# A helical minibinder against a DUF6966 domain

The starting design is a 66-residue minibinder that rests its first and third helices against a DUF6966 domain-containing protein from Actinomycetes. All structures here are computed, and every verdict on binding comes from scoring those models, without any measurement.

Target sequence: MVTWRFGLRRTEREANKRSGRLLANVERTCTVLGQVGEDHWGQWMATVLNELAAHDAHGLDRLLSAYGGMGSFNDLVITPLNGHTVSAGDVDRVNRELSRLRSEMYDDAAALRHTTPGTELPHSE

Starting binder: MIMSIQELFEEMGKMSLEEMEEEIEKYEDRFEVAKAEGDEEAEEYREQYRNAVRVFLVLKKHREAQ

At the entrance to binder helix 1, Ser4 and the backbone of Ile5 and Gln6 hydrogen-bond to target Asp92. Binder Ile5 also leans against target Val77 and Asn95, while binder Phe9 covers target Val77, Thr79 and Leu81.

On binder helix 3, Glu47 hydrogen-bonds to target Ser99, Arg50 forms a salt bridge with target Asp75, and Arg54 hydrogen-bonds to target Asn74, close to the like charge of target Arg102. Binder Leu57 and Val58 lie along the same target loop.

Each design mutates the baseline, the best design so far, which at first is the starting one. Mutations always refer to the binder.

## The start of helix 1 and the face of helix 3

What happens when I5Q and Q6T alter the first turn of helix 1?

Prediction: The design ranks lower and is set aside. Binder Ile5 offers a nonpolar surface to target Val77, and binder Gln6 reaches the backbone of target Ala88. Glutamine at position 5 may suit that valine poorly, but the mutant's placement is too uncertain to reveal new contacts.

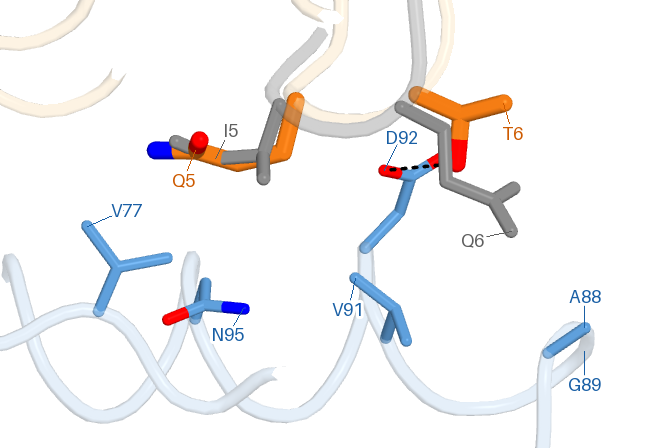
I5Q and Q6T near target Val77, Ala88 and Asp92, with old side chains gray, new ones orange and target residues blue. The close-ups each come from a single predicted structure, whose polar contacts are dashed; the text follows the consensus of the predictions, so the two can differ.

How does the binder fare with Q6E in helix 1 and R54Y in helix 3?

Prediction: It scores far below the baseline, with no reliable docking. Glutamate would put a negative charge beside target Asp92, and tyrosine is unlikely to reproduce the hydrogen bonds from binder Arg54 to target Asn74. Either could account for the drop.

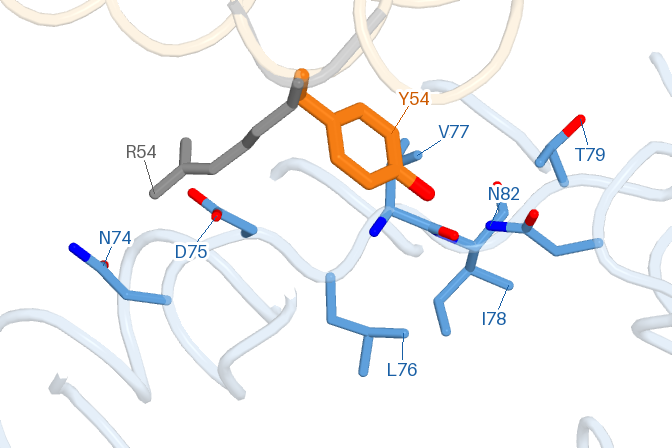
R54Y, laid onto the earlier design's pose, near target Asn74, Asp75 and Val77.

What follows from combining I5N, V58S and L59Y?

Prediction: The modelled interface deteriorates, and the binder's position becomes uncertain. Binder Ile5 and Val58 both contact target Val77 in the baseline, so polar replacements plausibly leave it poorly covered. Binder Leu59 only grazes target Leu81, and what tyrosine does there is unresolved.

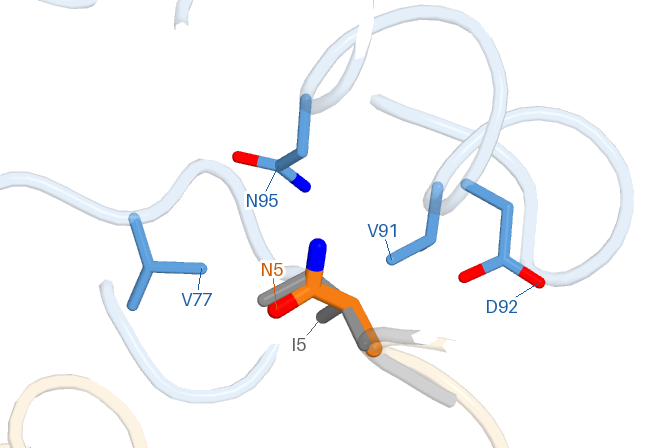
I5N beside target Val77, Val91, Asp92 and Asn95.

What do S4T and Q6S do where the binder's opening loop enters helix 1?

Prediction: The design ranks higher and becomes the baseline. Binder Thr4 keeps the hydrogen bond to target Asp92 and adds close contact with it. Binder Ser6 gives up glutamine's reach to target Ala88 and Val91, but its hydroxyl now joins the backbone in bonding to Asp92. Short hydroxyl side chains seem well suited to surrounding this carboxylate, though the mutations share the credit.

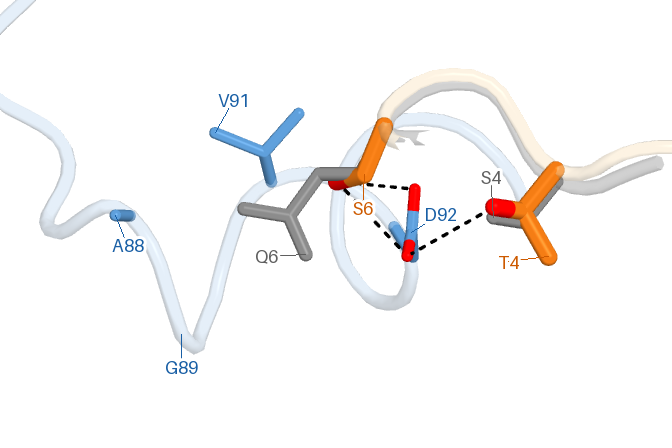
S4T and Q6S near target Ala88, Val91 and Asp92.

How does helix 1 respond to I5M and F9W?

Prediction: These mutations are predicted to destabilize the complex severely, and no dependable arrangement emerges. Binder Ile5 and Phe9 share target Val77. Both replacements are hydrophobic, so shape is the likelier problem: a longer methionine and a wider tryptophan may crowd the site.

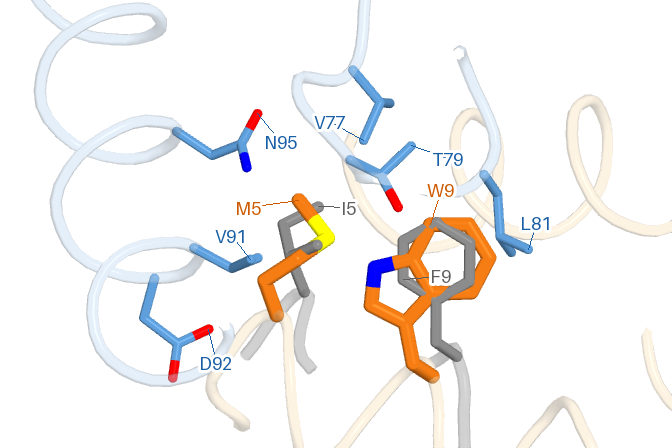
I5M and F9W facing target Val77, Thr79, Leu81 and Asn95.

## Around target Leu81 and Asn95

What is the effect of F9L in helix 1 with E44A and L59M in helix 3?

Prediction: The modelled interface improves, and all three mutations carry forward. Binder Leu9 only brushes target Thr79, Leu81 and Val91, a lighter contact than phenylalanine's, and binder Ile5 loses touch with target Val77. Binder Met59, however, settles against Leu81, which leucine scarcely reached. Its flexible chain may be the benefit, although nothing isolates it. Position 44 has no lasting target contact before or after.

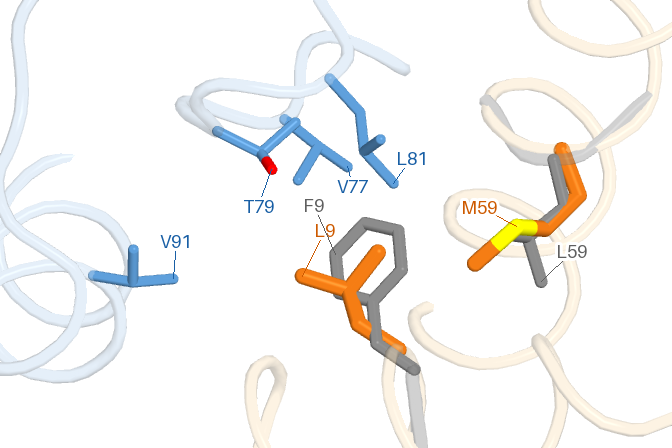
F9L and L59M around target Val77, Thr79, Leu81 and Val91.

Where does a design with I5H, S6T and E47D rank?

Prediction: It ranks much lower. Binder His5 and Thr6 preserve their predecessors' contacts with target Asp92, and His5 still meets target Asn95. The visible loss is on helix 3, where binder Asp47, one carbon shorter than glutamate, no longer bonds to target Ser99. That may contribute, but the contacts do not fully explain so large a fall.

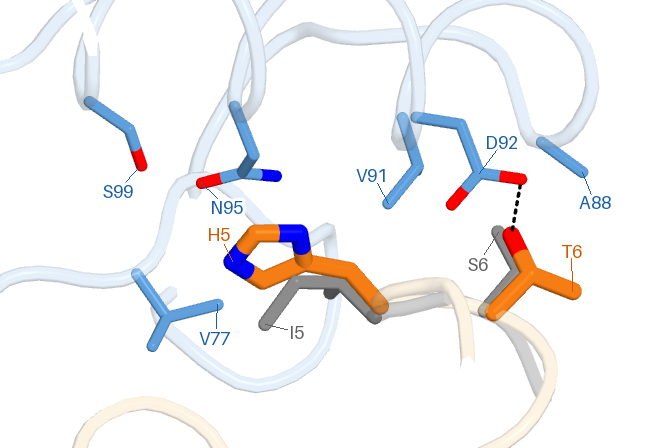
I5H and S6T near target Val91, Asp92 and Asn95.

How do L9Q, L57T and M59Y change the fit against the target loop?

Prediction: The modelled interface deteriorates sharply. Binder Gln9 gains a hydrogen bond to target Thr79, and binder Tyr59 still lies against target Leu81. Binder Thr57, though, loses leucine's hold on target Met70 and Asp75. A new polar bond apparently does not repay the lost nonpolar contact.

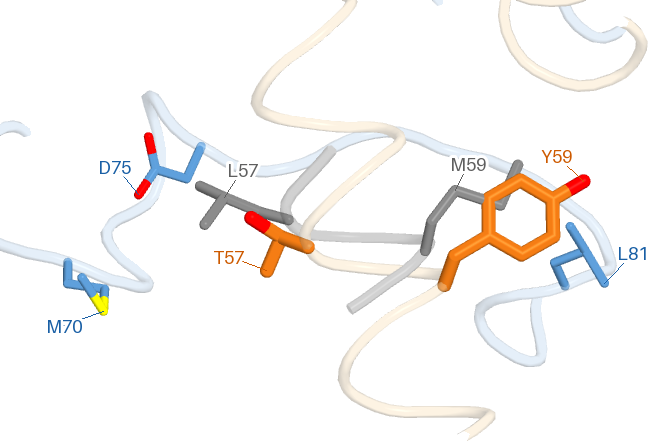
L57T and M59Y with target Met70, Asp75 and Leu81.

What comes of pairing I5K with M59F?

Prediction: The pair scores far below the baseline. Binder Lys5 touches target Val77 and Asn95, but loses the backbone bond to target Asp92 and brings a positive charge near target Arg102. Binder Arg54 also loses a hydrogen bond to target Asn74. Since binder Phe59 keeps the contact with target Leu81, the lysine is the more obvious suspect.

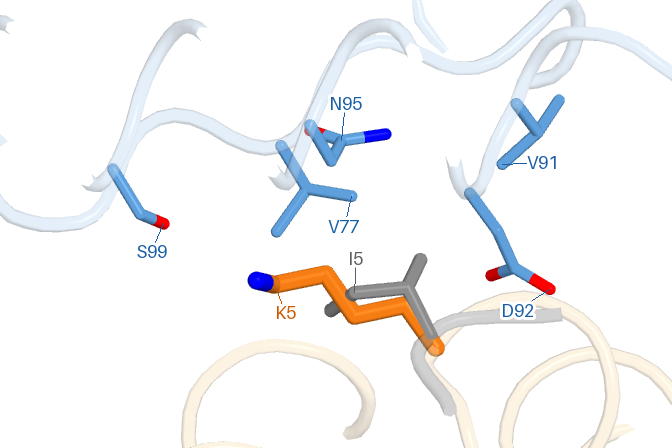
I5K among target Val77, Asp92, Asn95 and Ser99.

## Around target Asp75 and Asp92

What if I5V, I24V and N51D change one residue in each helix?

Prediction: The design ranks far lower, and its docking is unresolved. Binder Ile5 contacts target Asp92 and Asn95, whereas binder Ile24 and Asn51 make no persistent target contact. The mutations might disturb the binder's own packing or charge balance, but the contacts offer no explanation.

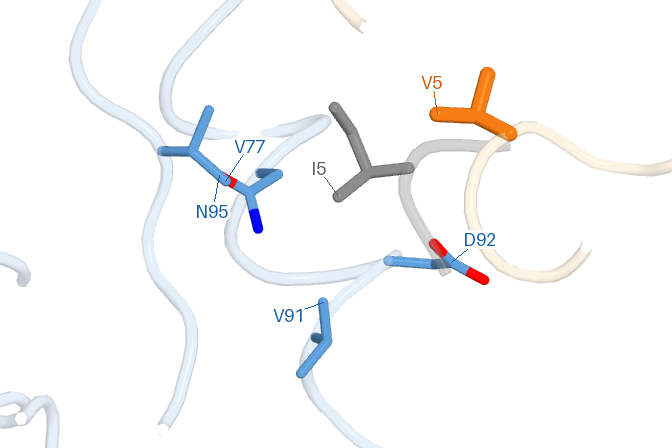
I5V, laid onto the earlier design's pose, near target Val77, Val91, Asp92 and Asn95.

How does the complex respond to the aromatic rings of L9Y and R54F?

Prediction: They are predicted to destabilize it greatly, leaving no trustworthy placement. Phenylalanine has no side-chain donor to replace the bonds from binder Arg54 to target Asn74. Tyrosine adds bulk and a hydroxyl where binder Leu9 skims target Thr79, Leu81 and Val91. As with R54Y, losing the arginine is a plausible cause.

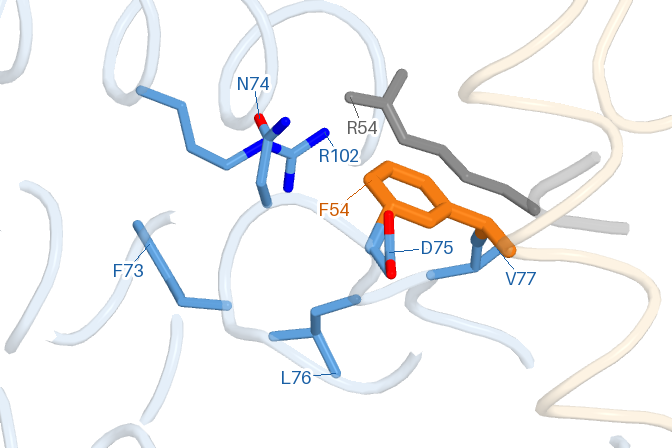
R54F near target Asn74, Asp75, Val77 and Arg102.

What do T4V and R50E do opposite the target's aspartates?

Prediction: The design scores below the baseline. Binder Val4 has threonine's shape and still touches target Asp92, but lacks the hydroxyl that bonded to it. Binder Glu50 reverses arginine's charge and loses the salt bridge with target Asp75. Each aspartate loses a polar partner, and either loss could matter.

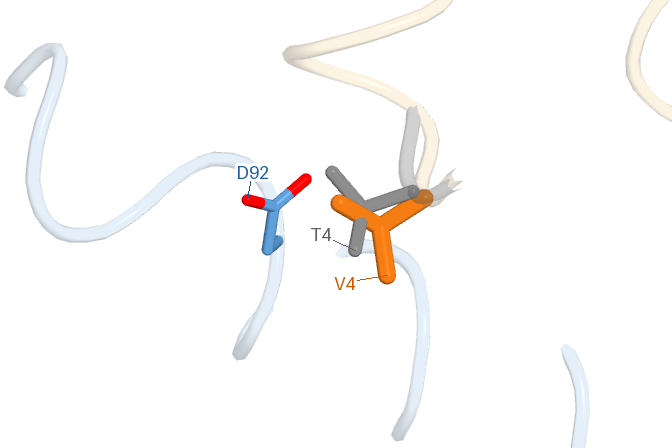
T4V beside target Asp92.

How do S6K, R54H and M59F perform together?

Prediction: The modelled interface deteriorates markedly. Despite its complementary charge, binder Lys6 keeps only the backbone bond to target Asp92. Binder His54 bonds to target Asp75 but gives up arginine's contacts with target Asn74 and Val77, while binder Phe59 stays against target Leu81. Reach and geometry appear to matter more than simply offering a polar group.

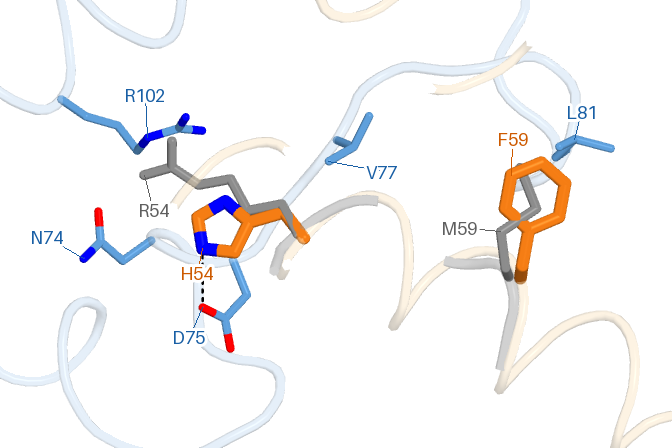
R54H and M59F with target Asn74, Asp75, Val77 and Leu81.

What is the result of R54M and L57A, on neighboring turns of helix 3?

Prediction: The design ranks lower. Binder Met54 retains contact with target Asp75 and Val77 but makes no hydrogen bond to target Asn74. Binder Arg50 picks up a bond to Asn74, perhaps partial compensation, while approaching the like-charged target Arg102. Binder Ala57 hardly reaches target Met70, and binder Val58 slips off target Asn82, so thinner packing may also contribute.

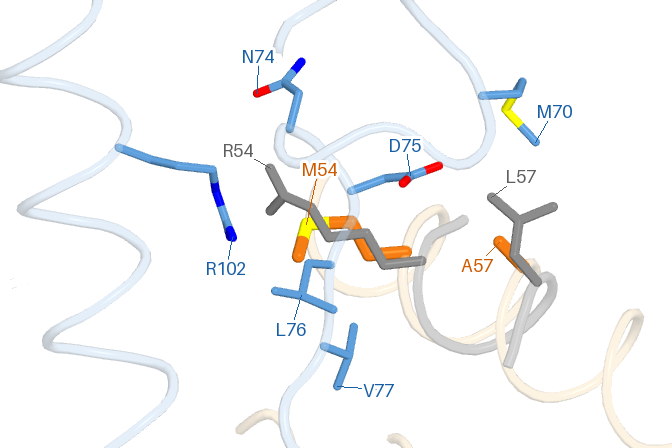
R54M and L57A near target Met70, Asn74, Asp75 and Val77.

## Between target Val77 and Ser99

What happens with I5R and L9W in helix 1?

Prediction: The design falls far below the baseline and cannot be placed with confidence. Arginine could meet the same repulsion from target Arg102 that binder Lys5 faces in I5K. Tryptophan is much bulkier than the leucine beside target Thr79 and Leu81. Charge and crowding are both reasonable guesses.

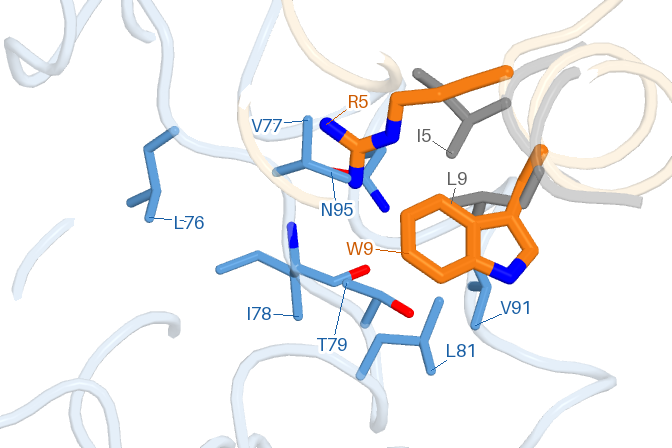
I5R and L9W, laid onto the earlier design's pose, near target Val77, Thr79, Leu81 and Asn95.

Where do I5V, G13S and R50E leave the binder?

Prediction: This combination ranks lower. Binder Val5 keeps isoleucine's contacts and adds target Val77 and Val91, while position 13 in helix 1 stays clear of the target. Binder Glu50 again forfeits the salt bridge with target Asp75, and binder Arg54 loses a bond to target Asn74. Those losses probably outweigh any gain from the valine.

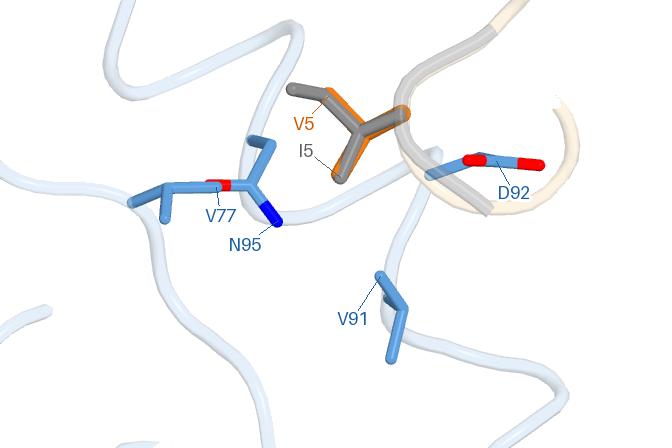
I5V near target Val77, Val91, Asp92 and Asn95.

How does I5V fare alongside H62V, near the end of helix 3?

Prediction: The design scores above the baseline and replaces it. Binder Val5 again adds target Val77 and Val91 to its contacts, and binder Val62 takes over histidine's place against target Leu81 with a wholly nonpolar side chain. Binder Arg54 now touches target Leu76 and binder Lys61 bonds to target Asn82, although binder Val58 leaves Val77. Since I5V also appears in lower-ranking designs, its companions seem to matter, and neither valine can claim the gain alone.

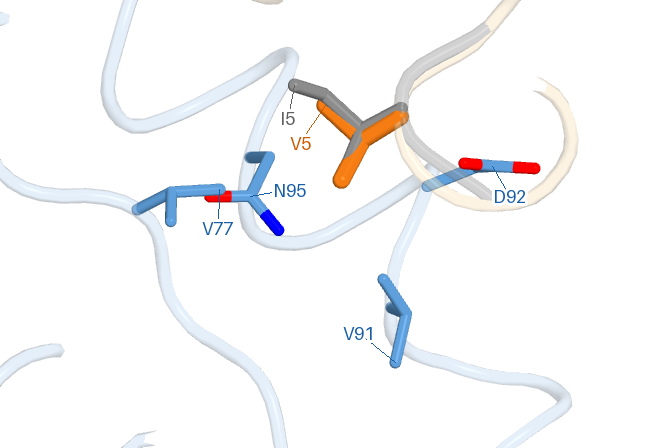
I5V facing target Val77, Val91, Asp92 and Asn95.

What do E47T and R50V do to helix 3?

Prediction: The modelled interface deteriorates steeply, and the docking becomes unreliable. In the baseline, binder Glu47 bonds to target Ser99, and binder Arg50 engages target Asp75 and the backbone of Asn74. Short, branched side chains probably cannot span those gaps, and they also favor a helix less.

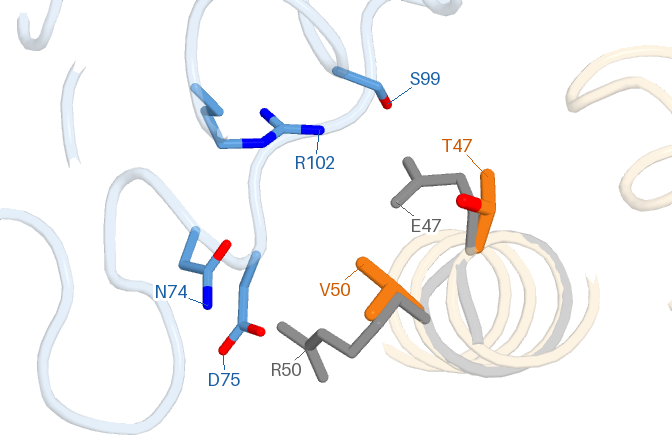
E47T and R50V, laid onto the earlier design's pose, near target Asn74, Asp75, Ser99 and Arg102.

## What this target wants from a binder

The best design overall carries S4T, I5V, Q6S, F9L, E44A, L59M and H62V. It ranks far higher than the starting design, and its interface is modelled with confidence.

Final binder: MIMTVSELLEEMGKMSLEEMEEEIEKYEDRFEVAKAEGDEEAEAYREQYRNAVRVFLVMKKVREAQ

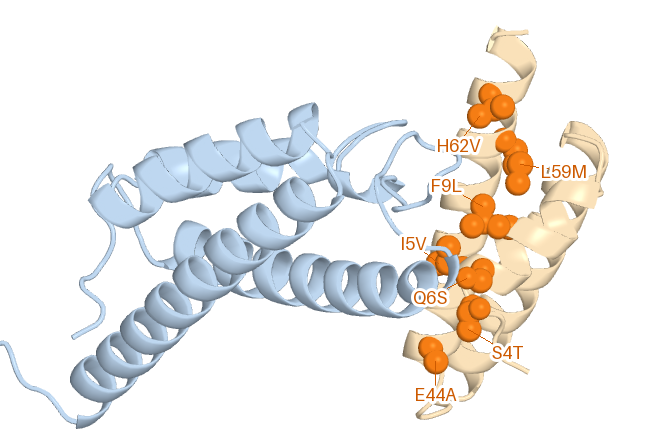
The whole final complex, with the target pale blue, the binder pale orange and side chains that differ from the start as orange spheres.

Because mutations come in groups, these preferences are inferences. At the start of helix 1, the predictions favor small hydroxyl side chains, binder Thr4 and Ser6, around target Asp92. Between them, a compact hydrophobic residue such as Val5 fits target Val77, Val91 and Asn95, and leucine suffices at binder position 9.

On helix 3, they favor long charged side chains: binder Glu47 for target Ser99, Arg50 for target Asp75, and Arg54 for target Asn74, despite nearby Arg102. Farther along, they favor nonpolar cover, with binder Leu57 on target Met70 and binder Val58, Met59 and Val62 around target Leu81, edged by binder Lys61 bonding to target Asn82.

The predictions discourage polar or positively charged residues at binder position 5, tryptophan or tyrosine at 9, shorter side chains at 47 or 57, and giving up the arginine at 50 or 54.